# A nanobody against a Roadblock/LAMTOR2 domain

The starting design is a nanobody modelled against two helices of its target, a Roadblock/LAMTOR2 domain-containing protein from Desulfuromonas. The structures here are predictions, and every effect on binding is inferred from them, with nothing measured.

Target sequence: MARVTDFITALSALSGVDGYVLAQSNGQILSHNLTDAVSYLPWAKTLIQRCTLLSAGLNNDPFRGVSFQSAGRFIHLFPIRQYHLVVLQPGGSTNPQLFQHIEALIQETVERG

Starting nanobody: QVQLQESGGGLVQAGGSLRLSCAASRSISTPILTNWYRQPPGMQRELVATITGRGSIVYADSVKGRFTISRDRARNTVYLQMNSLKPEDTGVYYCNAIYASGYGEGAKQYWGQGTQVTVSS

The two are predicted to dock like this:
Amino acid sequence: MARVTDFITALSALSGVDGYVLAQSNGQILSHNLTDAVSYLPWAKTLIQRCTLLSAGLNNDPFRGVSFQSAGRFIHLFPIRQYHLVVLQPGGSTNPQLFQHIEALIQETVERG
Amino acid sequence: QVQLQESGGGLVQAGGSLRLSCAASRSISTPILTNWYRQPPGMQRELVATITGRGSIVYADSVKGRFTISRDRARNTVYLQMNSLKPEDTGVYYCNAIYASGYGEGAKQYWGQGTQVTVSS
């Protein structure tokens, strides 16, 4: 509970975060700020699964996340243990390094040590 | 509860250097994140550099290779060394820190008041 709240507070402080969904891989939402949060989950799960397989086949590094542009915005997807994180970033954002900031935050709050 | 104070801004010629400091008035823990933002005249605030509690660092592309963020834990201070300054680096620089909920409350976010950096051509 406290760790999720800490993560969301830090995530929300990063420039370029327009919206997010944090959910378990089974689709149960832990936290979000989107009216259409549920709609992202099925294909986010599929993309994370496919990218995990591709990364393992290419260089045996763990898959950490993927970013793509759709409809004039960026969508960032991250596996965090048993959770899936979706972050929406508006096109023309002042933070083109948002993906890297989220990676660093995940490592700080989830992968201690 | 925590106050962040930026210092080290000023007027400098293009190609010059400045070192900004963000001192926390009181803290017994390392923040989850410390960020440097800047706001150029008439523009939106933009994220320049981030250092995590464990020392992971991210820079904006526009400053990569010229700016260095670092931490002095003994002084509760985060620095931004700015080299090879350009006129487009002009703006108000803000320090921002997020602390974990070790205080029995939810996570806390703090901002400094900002320090002016002006780079003349």

Residues are numbered sequentially along each chain, without an antibody numbering scheme. The nanobody's CDR3 lies along the target's N-terminal helix, at Asp6, Thr9 and Ala10. CDR2 follows the C-terminal helix from Gln100 to Arg112. Between them, Leu33 of CDR1 rests against the target's Leu14 and Leu105, while the framework residues Tyr37, Leu47 and Asp61 reach the target's Ala13, Ser15 and Gln97, respectively.

Each step makes one or more swaps in the running best and is compared with it.

## CDR3 and CDR1 beside the N-terminal helix

What does Ala100Pro + Ser101His do to CDR3? The binder's Ala100 only grazes the target's Asp6, while Ser101 hydrogen-bonds to that aspartate through backbone and side chain. The modelled interaction gets stronger, and both swaps enter the running best. The binder's new His101 keeps those bonds and also lies against the target's Ala2 and Asp6. Pro100 makes only light contact with Asp6 and Arg112, and over in CDR1 the backbone of Pro31 gains a hydrogen bond to Arg112. The histidine ring may cover more of the helix and the proline may steady the loop, but their contributions cannot be separated.

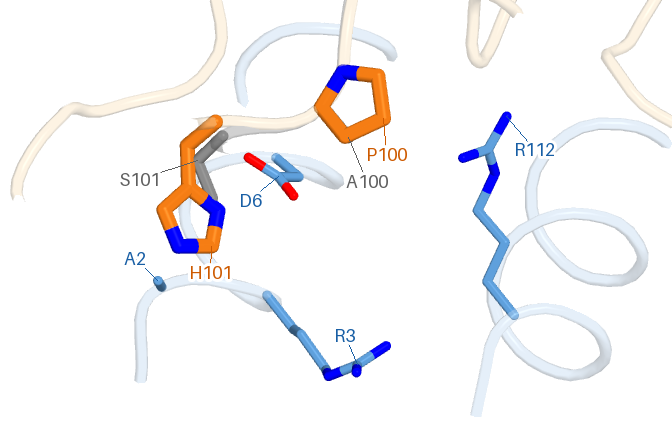
Ala100Pro + Ser101His beside the target's Ala2, Arg3, Asp6 and Arg112, with old side chains gray, new ones orange and target residues blue. Here and below, any dashes link polar atoms that lie close in one sampled model; the description keeps to bonds found in a majority of the models.

What happens with Asn35Val + Ile98Tyr? Asn35 of CDR1 brushes the target's Ala13 and Leu14, and Ile98 of CDR3 sits against Ala10 and Ala13. This pair makes the modelled interaction much weaker and is dropped. The prediction no longer places the nanobody reliably. A tyrosine may be too bulky so close to the helix, though the loss of the polar asparagine could also matter.

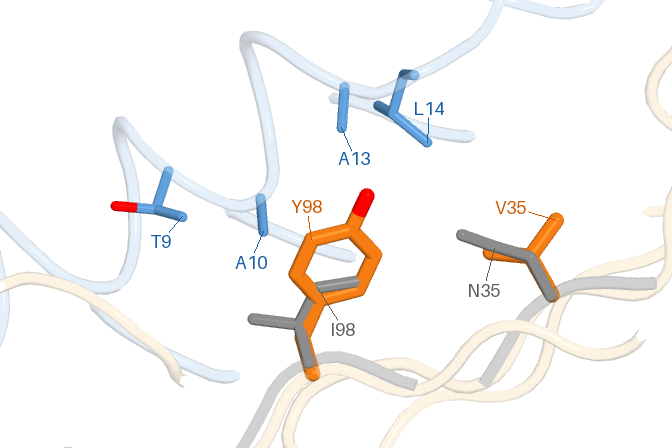
Asn35Val + Ile98Tyr near the target's Thr9, Ala10, Ala13 and Leu14.

## Across the two helices

How does Pro31Ala affect CDR1? The proline's backbone is hydrogen-bonded to the target's Arg112. The modelled interaction weakens, so proline stays. Ala31 just skims Glu108 and Arg112, without that bond, and the binder's Gly53 loses its backbone bond to Glu108. Alanine has the same backbone carbonyl to offer, so the proline ring probably matters by holding the loop in position.

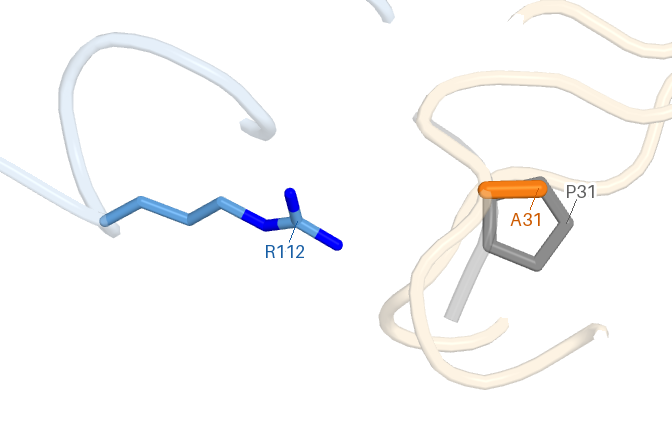
Pro31Ala beside the target's Arg112.

What comes of Ser56His in CDR2? The serine makes only glancing contact with the target's Ala104 and Gln107. The modelled interaction holds about level, and the running best is unchanged. His56 settles against Gln107, and the binder's Ile98 picks up contact with Thr9. There appears to be room for a larger side chain here, but this extra packing brings no clear benefit.

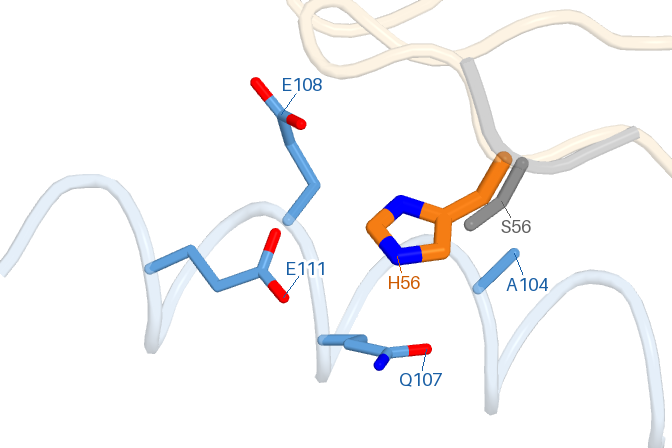
Ser56His with the target's Ala104, Gln107, Glu108 and Glu111.

What follows from Ala107Leu? This CDR3 alanine nestles against the target's Asp6 and Thr9. With leucine, the modelled interaction becomes far weaker, and the swap is discarded. No dependable binding arrangement emerges. The likely reason is space: a methyl group lets the loop lie close to the helix, whereas a longer, branched side chain would push it away.

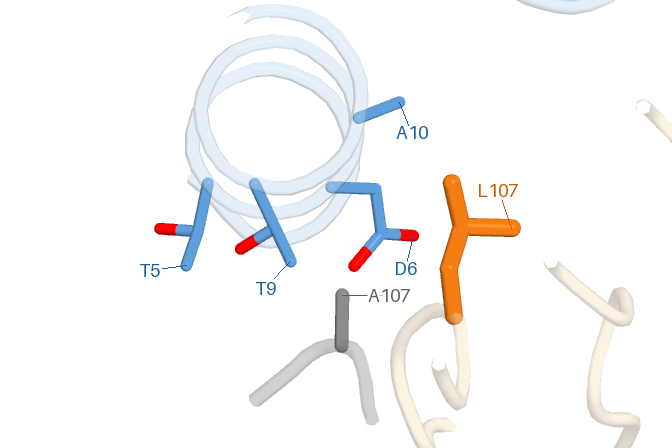
Ala107Leu near the target's Thr5, Asp6, Thr9 and Ala10.

How does the design respond to Ile32Pro + Leu33Arg? In CDR1, Ile32 leans on the target's Asp6, and Leu33 meets the nonpolar patch of Ala10, Leu14 and Leu105. The modelled interaction weakens sharply, and neither swap is kept. The nanobody's placement becomes uncertain. Arginine would bring a charge into an oily patch, and proline could distort the backbone, so either might be responsible.

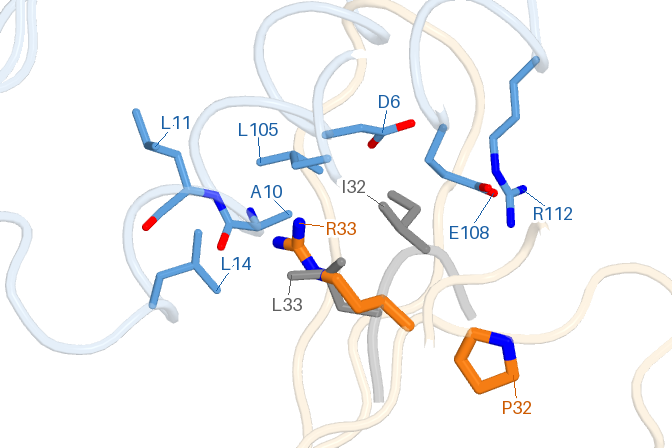
Ile32Pro + Leu33Arg laid onto the earlier design's pose, with the target's Asp6, Ala10, Leu14, Leu105, Glu108 and Arg112.

What does Val58Gly change? This CDR2 valine rests on the target's Gln100 and His101, at the start of the C-terminal helix. A much weaker modelled interaction results, and valine remains. The variant has no trustworthy position on the target. Glycine removes the side chain that fills this contact and makes the backbone more flexible, and both effects plausibly contribute.

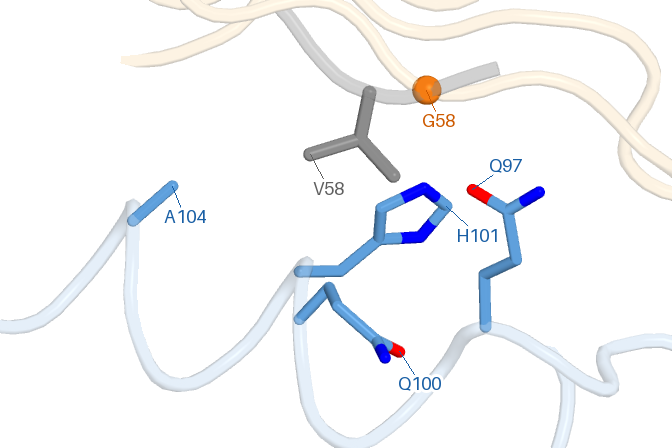
Val58Gly near the target's Gln97, Gln100, His101 and Ala104.

How does Pro31Glu fare? The proline is again the residue whose backbone bonds to the target's Arg112. The modelled interaction gets far weaker, so the swap is left behind. Glu31 forms no salt bridge with the arginine, loses the backbone bond and only brushes the target's Glu108. As with alanine, the loop probably misses the proline's constraint, and a negative charge near Glu108 may explain the heavier loss.

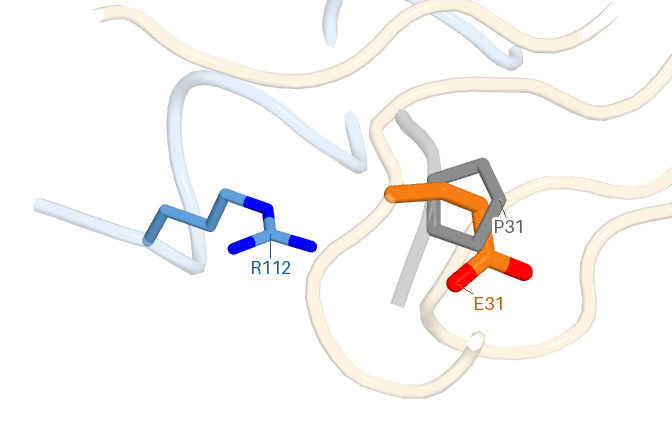
Pro31Glu beside the target's Arg112.

What about Leu33Val + Val58Gly? The binder's Leu33 covers the target's Ala10, Leu14 and Leu105, while Val58 covers Gln100 and His101. Once more the modelled interaction is much weaker, and the pair is set aside. The prediction finds no convincing way to seat the nanobody. Val58Gly does that much alone, so this step says little about valine at position 33.

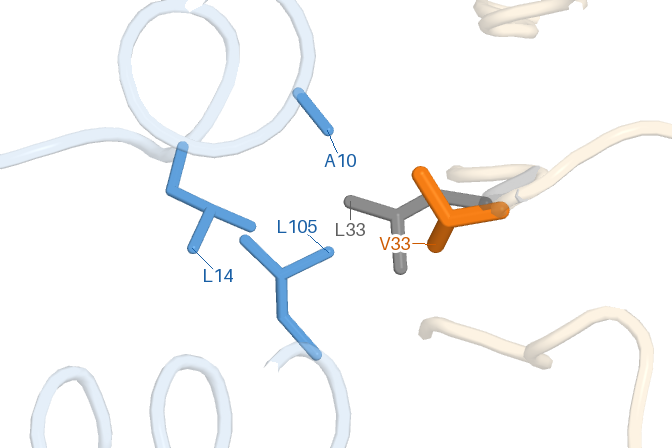
Leu33Val from this pair, laid onto the earlier design's pose, with the target's Ala10, Leu14 and Leu105.

## CDR2 and the base of CDR1

What is the effect of Gly53Ser? The backbone of this CDR2 glycine hydrogen-bonds to the target's Glu108. Serine leaves the modelled interaction weaker, and glycine is retained. Ser53 bonds to Glu108 through its side chain instead, and the binder's Arg54 gains packing there, but Thr30 and Pro31 both lose their backbone bonds to the target's Arg112. Even a small side chain seems to disturb the fit of neighboring CDR1.

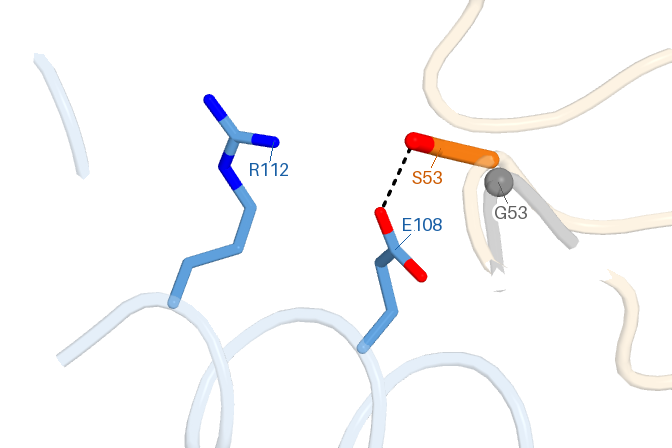
Gly53Ser with the target's Glu108 and Arg112.

Where does Asn35Tyr lead? The binder's asparagine lies at the edge of contact with the target's Ala13 and Leu14. The modelled interaction gets weaker, and the running best stands. Tyr35 presses against both residues and hydrogen-bonds to the backbone of Ala10, while the binder's Ile98 gains contact with Thr9. However, Leu33 loses the target's Leu14, and Ile98 loses Ala13. The ring appears to make its contacts by displacing its neighbors.

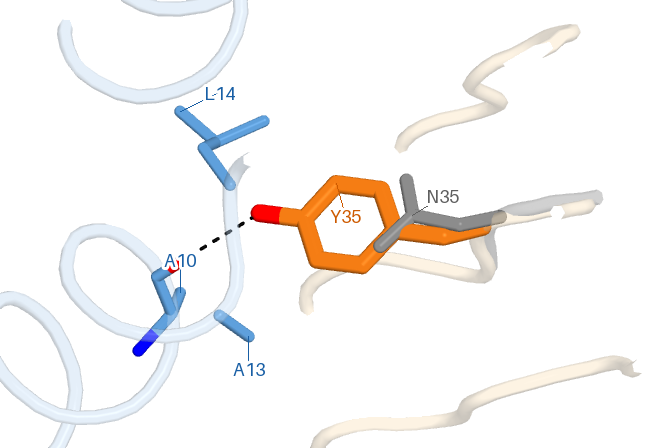
Asn35Tyr with the target's Ala10, Ala13 and Leu14.

What does Ser56Arg bring? The binder's Ser56 is still scarcely in contact with the target's Ala104 and Gln107. Arginine strengthens the modelled interaction and joins the running best. It lies along Ala104 and Gln107, hydrogen-bonds to Gln107 and forms a salt bridge with Glu111. The binder's Ile98 also gains contact with Thr9. Histidine gave packing on Gln107 and the same Thr9 contact without benefit, so arginine's reach and positive charge probably make the difference.

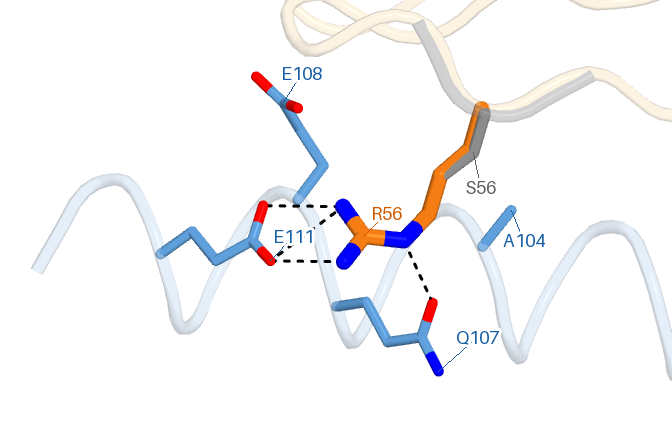
Ser56Arg with the target's Ala104, Gln107, Glu108 and Glu111.

## Where CDR1 and CDR3 meet the target

How does Ile98Thr turn out? The binder's isoleucine now sits against the target's Thr9, Ala10 and Ala13. The modelled interaction grows stronger, and threonine is carried forward. Thr98 keeps Thr9 and Ala10 but gives up Ala13. Around it, the binder's Asn35 gains a hydrogen bond to the Ala13 backbone, Ile32 reaches Ala10, and Ala107 reaches Thr5. A smaller side chain seems to let both loops settle closer to the helix, which also fits the result of the pair containing Ile98Tyr.

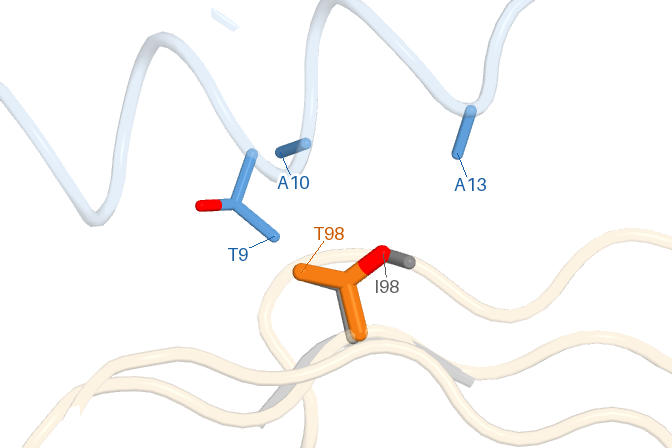
Ile98Thr with the target's Thr9, Ala10 and Ala13.

What happens to CDR1 with Ile32Gln + Leu33Val? Ile32 rests on the target's Asp6 and Ala10, and Leu33 on Ala10, Leu14 and Leu105. The modelled interaction falls off steeply, and both original residues stay. The complex cannot be predicted with confidence. A more polar residue at 32 and a shorter one at 33 could each loosen the nonpolar contact, but this step cannot tell them apart.

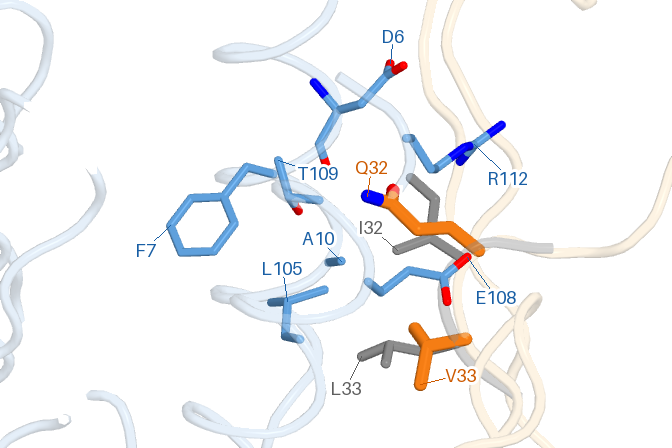
Ile32Gln + Leu33Val near the target's Asp6, Phe7, Ala10, Leu105, Glu108 and Arg112.

What does Asn96Asp do at the base of CDR3? The asparagine only skims the target's Ala13. The modelled interaction comes out weaker, so the swap is not taken up. Asp96 makes the same faint contact, yet the binder's Asn35 loses its bond to the Ala13 backbone, and Gln109 loses its bonds to the Thr9 backbone and to Ser12. Trading an amide for a negative charge may upset the polar network that positions these neighbors.

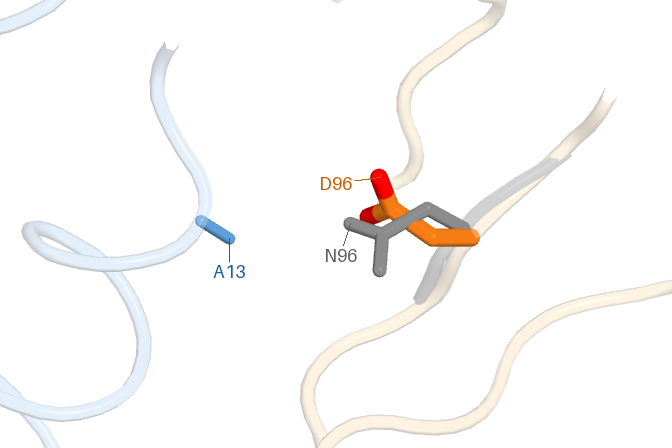
Asn96Asp beside the target's Ala13.

How does Ala107Glu play out? The binder's alanine is now tucked against the target's Thr5, Asp6 and Thr9. Glutamate makes the modelled interaction far weaker and is rejected. The nanobody has no reliable placement. Together with the leucine result, this suggests a site too tight for long side chains, and repulsion from Asp6 may add to the problem.

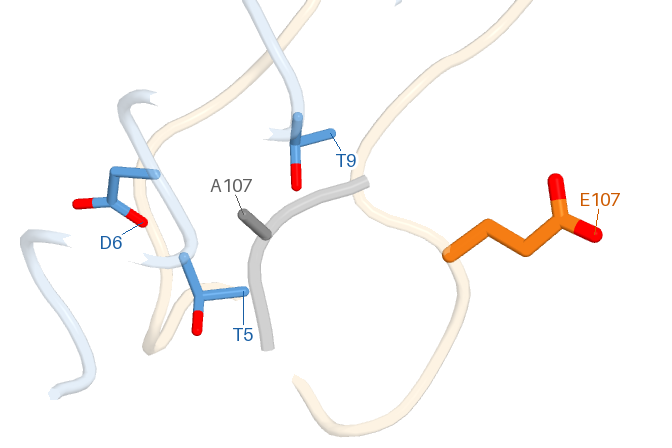
Ala107Glu laid onto the earlier design's pose, with the target's Thr5, Asp6 and Thr9.

What results from Thr30Ser? This CDR1 threonine hydrogen-bonds to the target's Arg112 through its backbone. The modelled interaction is essentially unchanged, and the running best keeps threonine. Ser30 preserves the backbone bond and adds one from its side chain. The added bond brings no evident gain, perhaps because water competes for it at this edge of the interface.

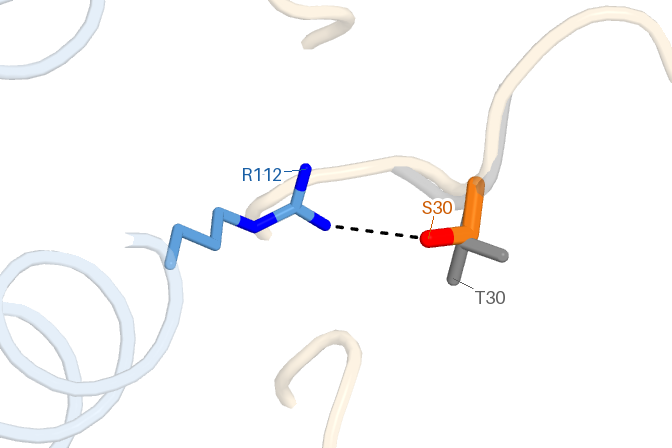
Thr30Ser beside the target's Arg112.

## What the target wants from a binder

The best design overall carries Ser56Arg + Ile98Thr + Ala100Pro + Ser101His. Its modelled interaction is much stronger than that of the starting design, and its interface is predicted with confidence.

Final nanobody: QVQLQESGGGLVQAGGSLRLSCAASRSISTPILTNWYRQPPGMQRELVATITGRGRIVYADSVKGRFTISRDRARNTVYLQMNSLKPEDTGVYYCNATYPHGYGEGAKQYWGQGTQVTVSS

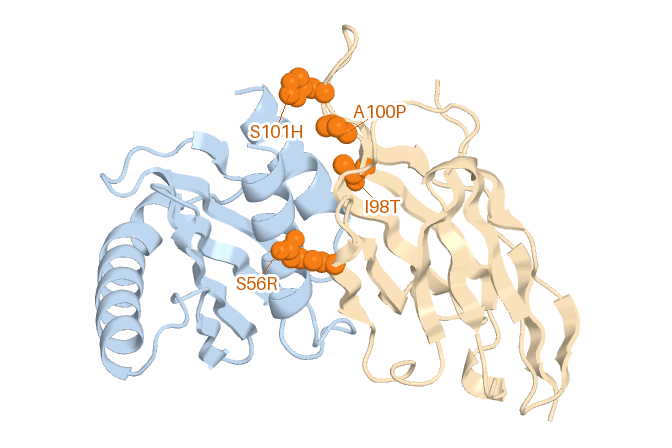
The whole final complex, with the target pale blue, the binder pale orange and the side chains that differ from the start shown as orange spheres.

Along the target's N-terminal helix, the predictions favor a close fit with small side chains: threonine at binder position 98 and alanine at 107. The binder's Asn35, Tyr37 and Gln109 supply hydrogen bonds to the target's backbone, and neutral Asn96 appears to support them. Pro100 and His101 are favored as a pair, with the histidine bonding to the target's Asp6.

Between the helices, the predictions favor keeping the nonpolar Ile32 and Leu33 over the target's Ala10, Leu14 and Leu105, although neither was changed alone.

Along the C-terminal helix, they favor valine at binder position 58 against the target's Gln100 and His101, and long, positive side chains near Glu111, which forms salt bridges with both Arg54 and Arg56. Gly53 and Pro31 appear to preserve the loop shapes needed for backbone bonds to the target's Glu108 and Arg112. Position 30 accepts threonine or serine.

The predictions argue against bulk at binder positions 35 and 107, and probably 98, against acidic residues at 31, 96 and 107, and against stripping the side chain from 58 or adding one at 53. A new contact is worth little in these models if it costs the neighboring residues theirs.